# Changes to a minibinder against a DinB-like protein

The target is a DinB-like domain-containing protein from Ktedonobacterales.

Target sequence: MTTVESSFEKVRPKMVAARIEFMGRLAKFSKAELAQLSTHEGYTPLRLAYHLYIADGLALDQMQRVQNEENPLLEDLAVEVPHLLETAEPPTSLDAVLGGLVARREEIFEYLKSLPEEAWARPFHTSEQEGCKFYQLVDALPQFDQEHAQQLVAIKAQKTE

Starting binder: QDFYDITFYEIYRALKEIIKLREKGTSKDDTRKRLSGTPFDPDLIRALVQFIFNDIDEDEDED

Folding the sequences together gives this model.
Amino acid sequence: MTTVESSFEKVRPKMVAARIEFMGRLAKFSKAELAQLSTHEGYTPLRLAYHLYIADGLALDQMQRVQNEENPLLEDLAVEVPHLLETAEPPTSLDAVLGGLVARREEIFEYLKSLPEEAWARPFHTSEQEGCKFYQLVDALPQFDQEHAQQLVAIKAQKTE
Amino acid sequence: QDFYDITFYEIYRALKEIIKLREKGTSKDDTRKRLSGTPFDPDLIRALVQFIFNDIDEDEDED
Repeated sequence: MTTVESSFEKVRPKMVAARIEFMGRLAKFSKAELAQLSTHEGYTPLRLAYHLYIADGLALDQMQRVQNEENPLLEDLAVEVPHLLETAEPPTSLDAVLGGLVARREEIFEYLKSLPEEAWARPFHTSEQEGCKFYQLVDALPQFDQEHAQQLVAIKAQKTE
Repeated sequence: QDFYDITFYEIYRALKEIIKLREKGTSKDDTRKRLSGTPFDPDLIRALVQFIFNDIDEDEDED
């Protein structure tokens, strides 16, 4: 009998690879660079990492809502996370932020592993789109990581000479 | 497959070792050599070393 890859097994390698890339690119920055470099909007590499930490927390909350509510209305993480960052202090330690990213993503993986296969088709919607399914919510996470990794690339590419 | 053999804590531990070696001035190649004999997943080490030591350009296979 052909083995059907589970929904978790389909997304796991994407999530792992995207997080490896982000954490590796973040780790490329020296202490001096972490203190001096930012996006044009003023986001430091540590603040970008904190952004992902907050996003993972919100994503876990949204995942739980999809499982516990009938077709909930969810806000896009790209919209919701910046509001939280306006009031938060940026982290001051690379080790602390790497540890937080690890702990948060392990929490998500433990949750996703617990879900039955039918859970992955549970519906939600946004203000822009009806008929979204749980697996689409999860698929957005590696894309969000990749976008943040590209911001690190852009920061690192700025002149540091 | 690597989804059962790699935890995010393993990624964190590998990163800490690579950062430590780089802070001591260890080269990309010596870092790979030092970590090749450890229990760390070799694909993980290759990916992290690539992101940490290579420039932003395309993936390069030299060395």

All structures and binding outcomes here are computed predictions, not measurements.

## F51M

Binder Phe51, in helix 3, lies against target Ile20, Glu21, Gly24 and Arg25. Methionine here gives a predicted loss, so the starting binder remains the working design. Met51 misses Arg25, and binder Leu15, Leu48 and Ile52 also lose contacts. A flexible chain probably covers this stretch of target helix less well than a flat ring.

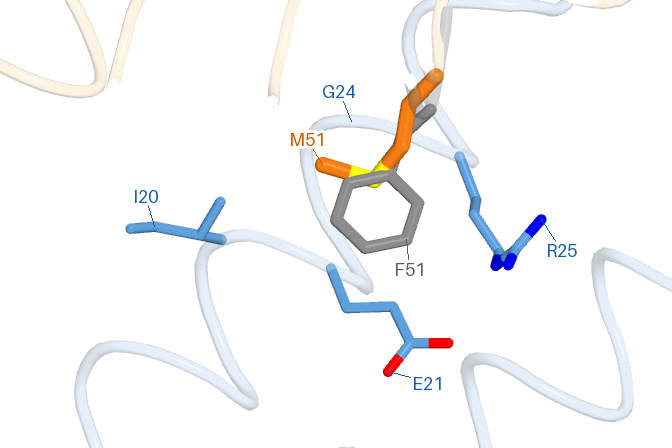
F51M beside target Ile20, Glu21, Gly24 and Arg25, with the old side chain gray, the new one orange and target residues blue. Only one of the repeated predictions is pictured each time, with dashes for its possible hydrogen bonds; the text counts only contacts that most of the models share.

## T7P + D55N

Binder loop residues Thr7 and Asp55 only graze target Glu106 and Lys28, respectively. The predicted effect is strongly negative, and the pair is dropped. The variant has no reliable modelled pose. Proline might distort the backbone entering helix 1, but neither change is tested alone.

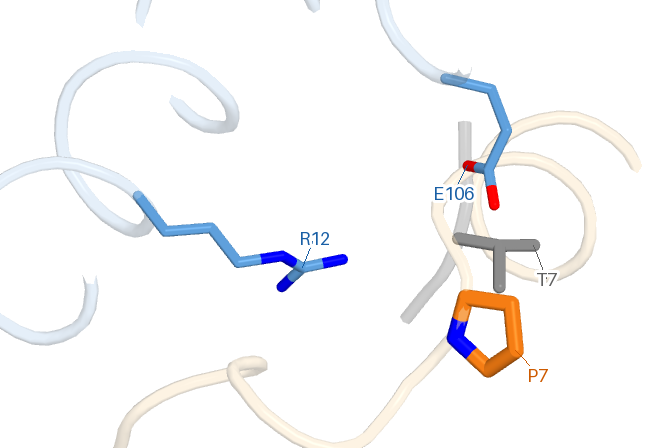
T7P with target Arg12 and Glu106.

## I19M

Binder Ile19, in helix 1, rests on target Ala27. Predicted affinity is essentially unchanged with methionine, and Ile19 stays. Met19 keeps the contact, while binder Tyr4 picks up target Pro13. Either hydrophobic side chain seems adequate against the small alanine.

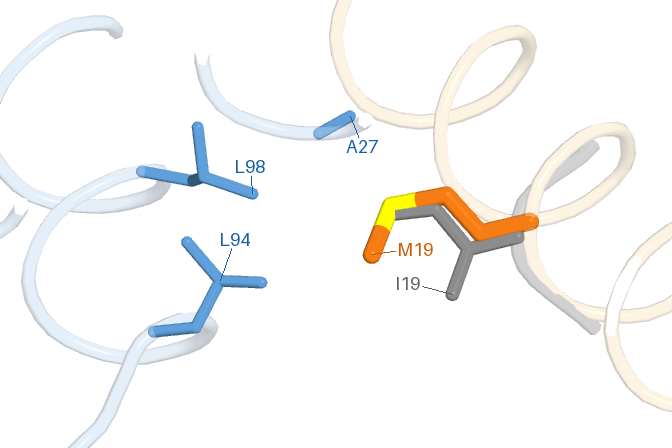
I19M with target Ala27, Leu94 and Leu98.

## Y9F + I52G

Binder Tyr9 sits against target Val102 and Glu106, and binder Ile52 covers target Gly24 and Ala27. This variant is expected to be a weaker binder and is set aside. Phe9 retains the tyrosine's contacts, whereas Gly52 only brushes target Gly24 and Lys28. Lost packing and glycine's poor helix propensity make I52G the likelier cause, though it is not isolated.

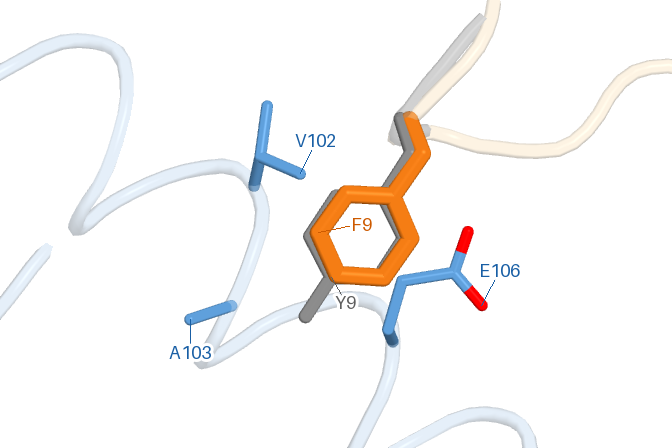
Y9F with target Val102, Ala103 and Glu106.

## F51Y

This change adds a hydroxyl to binder Phe51, the ring over target Ile20, Glu21, Gly24 and Arg25. The result is a predicted gain, and Tyr51 enters the working design. It touches the same residues with no new hydrogen bond, so the contacts do not explain the gain. A polar tip may suit the charged Glu21 and Arg25 while the ring preserves the packing.

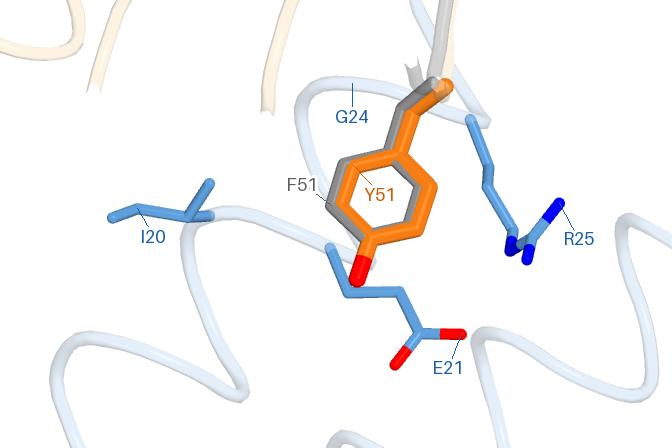
F51Y with target Ile20, Glu21, Gly24 and Arg25.

## I6Q + F8D

Binder Ile6 hydrogen-bonds through its backbone to target Arg12. Binder Phe8 nestles among target Val16, Arg19, Val102, Arg105, Glu106 and Phe109, with a backbone hydrogen bond to Glu106. The pair is expected to reduce affinity sharply and is not kept. No dependable pose emerges. Putting a short, charged aspartate in a largely greasy pocket is the obvious suspect, although Gln6 may contribute.

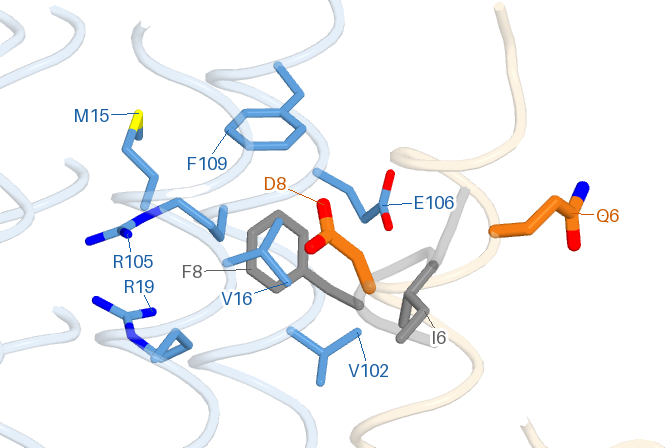
F8D and I6Q laid onto the earlier design's pose, with target Met15, Val16, Arg19, Val102, Arg105, Glu106 and Phe109.

## R22E

Binder Arg22 hydrogen-bonds to the backbone of target Ala27 and Lys28. The predicted effect of glutamate is negative, so arginine stays. Glu22 makes no lasting contact with the target, and binder Tyr12 and Ile52 slip off target Gly99 and Ala27, respectively. Arginine probably donates to carbonyls exposed at the end of the target helix, which glutamate cannot do.

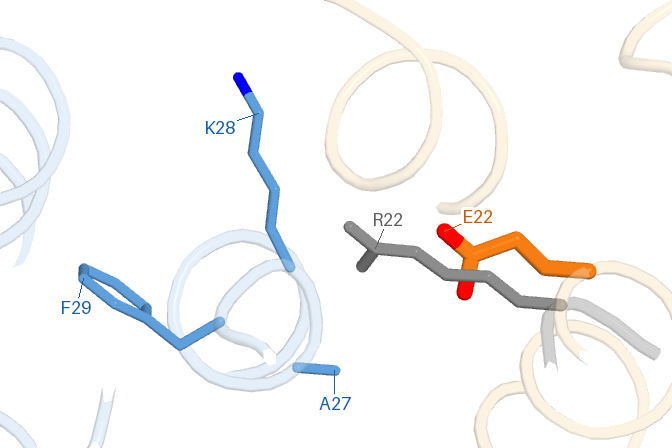
R22E with target Ala27, Lys28 and Phe29.

## I11F

Binder Ile11, in helix 1, meets target Ile20 and Met23. Phenylalanine brings a large predicted loss and is rejected. The ring touches the same residues, and new contacts form from binder Phe8, Leu15 and Lys16 to target Ile20, Ala27 and Asp95, respectively. However, binder Phe3 loses its hold on target Arg12, Val16 and Ala17. The extra bulk seems to shift the binder at the expense of its N-terminal loop.

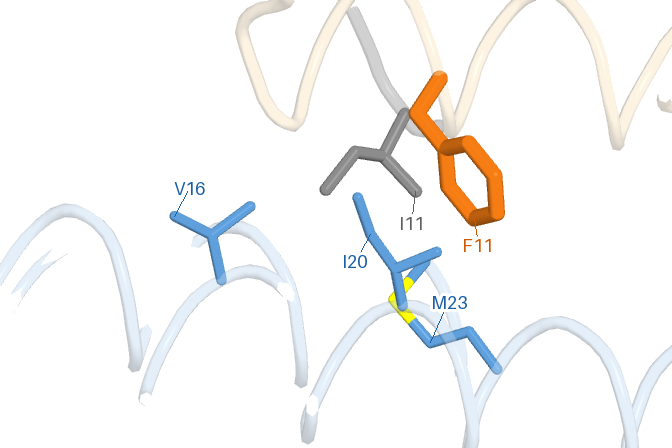
I11F with target Val16, Ile20 and Met23.

## A47P

Binder Ala47 makes only glancing contact with target Ile20. With proline, a much weaker binder is expected, and alanine is retained. The complex cannot be modelled with confidence. Proline lacks the amide hydrogen a helix needs, so it probably disrupts helix 3, which presents binder Leu44, Leu48 and Tyr51 to Ile20.

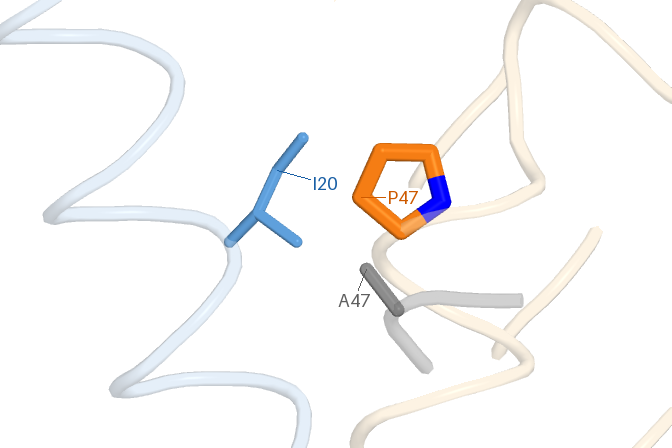
A47P with target Ile20.

## D5E + R22Y

Binder Asp5 lightly touches target Arg12, while binder Arg22 bonds to the backbone of target Ala27 and Lys28. Together the changes are expected to reduce affinity, and neither is kept. Glu5 remains marginal, and Tyr22 leans on Lys28 without the hydrogen bonds. Binder Ile52 gains a backbone bond to Lys28, and binder Leu15 replaces it against Ala27, while binder Tyr12 loses target Gly99. As with R22E, losing arginine's bonds is a plausible cause, though D5E could share the blame.

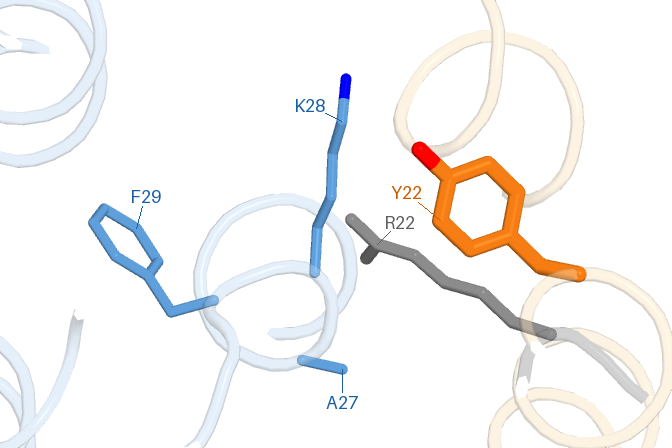
R22Y with target Ala27, Lys28 and Phe29.

## F8K

Binder Phe8 occupies the pocket lined by target Val16, Arg19, Val102, Arg105, Glu106 and Phe109. Lysine produces a steep predicted loss, leaving the working design as it is. No convincing pose is found. Burying a charge is probably costly here, especially a positive one near the target's arginines.

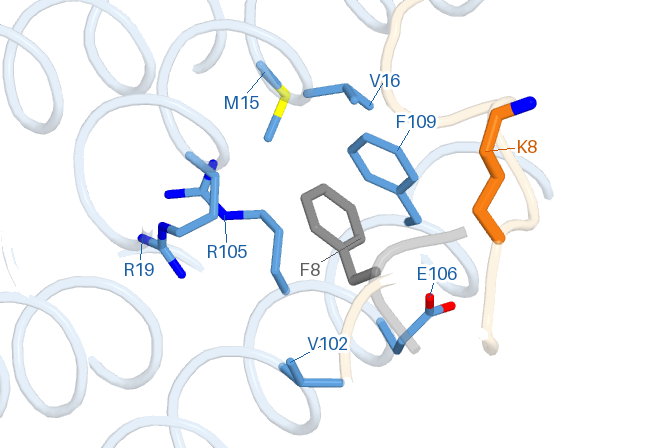
F8K laid onto the earlier design's pose, with target Met15, Val16, Arg19, Val102, Arg105, Glu106 and Phe109.

## F8M

Methionine now replaces binder Phe8 in that same pocket, between target Val16 and Phe109. The change is expected to enhance affinity and is carried forward. Met8 keeps the backbone bond to target Glu106 and the ring's other contacts except Val16, so extra contact does not explain the gain. Given the aspartate and lysine results, the pocket appears to want an uncharged, hydrophobic residue, and a flexible one may fit more comfortably.

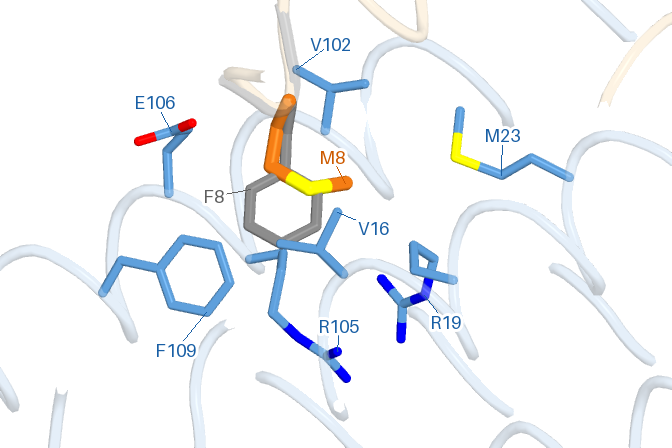
F8M with target Val16, Arg19, Met23, Val102, Arg105, Glu106 and Phe109.

## I52V

Binder Ile52 spans target Gly24 and Ala27. Valine makes no appreciable difference to predicted binding, and the working design keeps isoleucine. Val52 reaches only Gly24, but binder Leu15 now touches Ala27, which may compensate. A modest trim seems tolerable where the glycine variant may have removed too much.

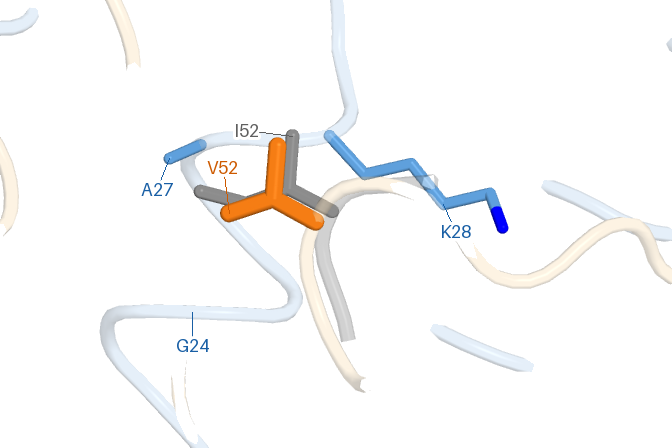
I52V with target Gly24, Ala27 and Lys28.

## Y51S + N54R

Binder Tyr51 covers target Ile20, Glu21, Gly24 and Arg25, and the backbone of binder Asn54 bonds to target Lys28. The predicted effect is heavily negative, and both changes are discarded. Ser51 and Arg54 only skim the target. Binder Ile11 loses target Met23, although binder Tyr12 gains a bond to the backbone of target Asp95. Removing the ring probably matters, as F51M suggests, but placing arginine near Lys28 may hurt too.

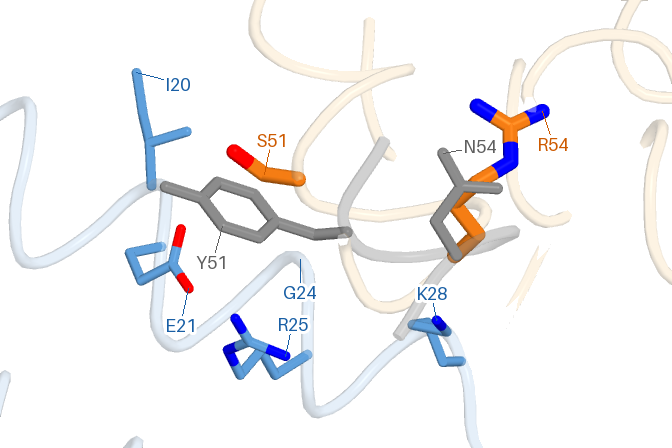
Y51S and N54R with target Ile20, Glu21, Gly24, Arg25 and Lys28.

## F3Y + I6V

In the current working design, binder Phe3 has only slight contact with target Arg12, to which the backbone of binder Ile6 hydrogen-bonds. This variant is expected to be a stronger binder and becomes the working design. Tyr3 makes its own backbone bond to Arg12 and lies against target Val16, Ala17 and Ile20, while Val6 preserves the existing bond. A better-seated loop is the likely reason, though either change could be responsible.

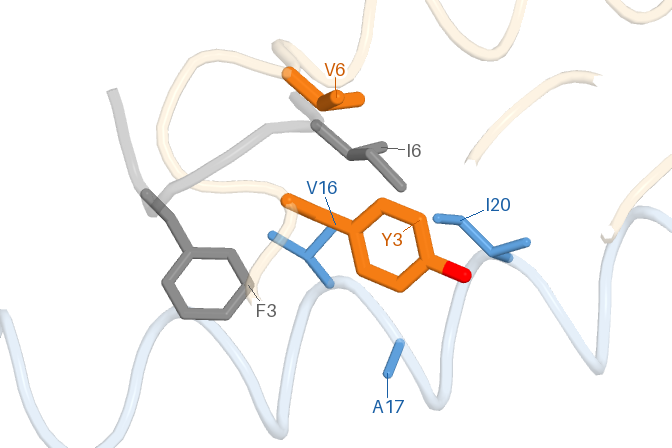
F3Y and I6V, with the old binder laid onto the new pose, beside target Val16, Ala17 and Ile20.

## Y3G + L48K

Binder Tyr3 contacts target Arg12, Val16, Ala17 and Ile20, and binder Leu48 also presses on Ile20. Changing both gives a severe predicted loss, so both are retained. The variant has no trustworthy pose. Each change removes hydrophobic cover from Ile20, and lysine brings a charge beside it, but their shares cannot be separated.

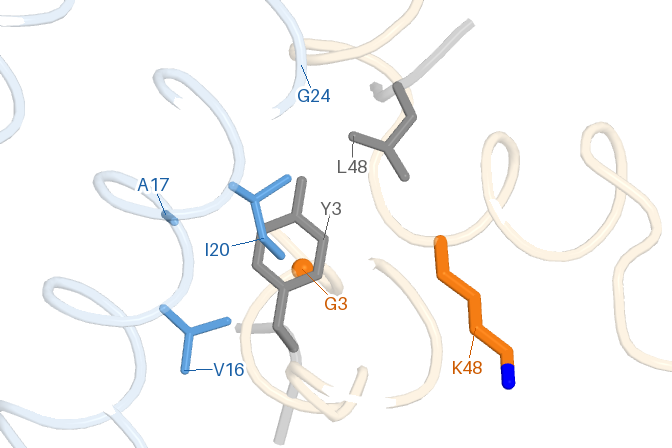
Y3G and L48K with target Val16, Ala17, Ile20 and Gly24.

## The overall best design

The best design carries F3Y + I6V + F8M + F51Y. It has a confidently modelled interface and is expected to be a much stronger binder than the start.

Final binder: QDYYDVTMYEIYRALKEIIKLREKGTSKDDTRKRLSGTPFDPDLIRALVQYIFNDIDEDEDED

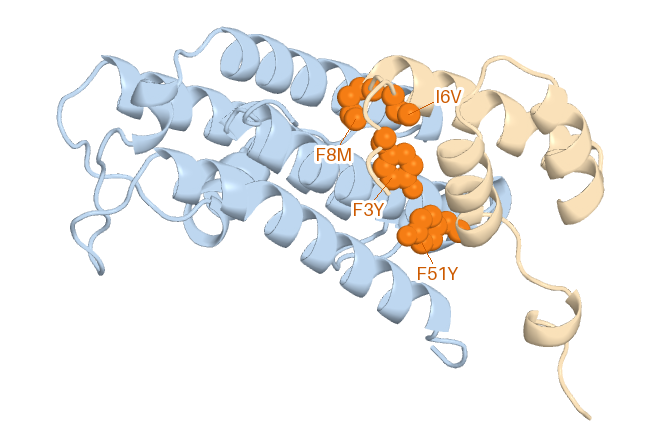
The whole final complex, with the target pale blue, the binder pale orange and side chains that differ from the start as orange spheres.

## What this target wants from a binder

The predictions favor hydrophobic cover on two target helices. Binder position 8 fills the pocket around target Val102 and Phe109, where methionine does better than phenylalanine. Binder Tyr3, Ile11, Leu44, Leu48 and Tyr51 surround target Ile20. Position 51 favors an aromatic ring, preferably tyrosine, while position 11 favors isoleucine over bulkier phenylalanine. The edges are more forgiving, accepting isoleucine or methionine at 19 and isoleucine or valine at 52.

Modelled polar contacts frame this core. Binder Arg22 bonds to the backbone of target Ala27 and Lys28, and the binder backbone at 3, 4 and 6 holds target Arg12. Binder Tyr12 and Lys16 engage target Asp95 through a hydrogen bond and a salt bridge, and binder Leu15 meets target Met23 and Leu98, though none of these three positions is varied.

The predictions argue against charge at binder position 8, proline within helix 3 and replacing Arg22. On the less certain evidence of paired changes, they also disfavor proline at 7, lysine at 48, and shrinking 3, 51 or 52 to glycine or serine.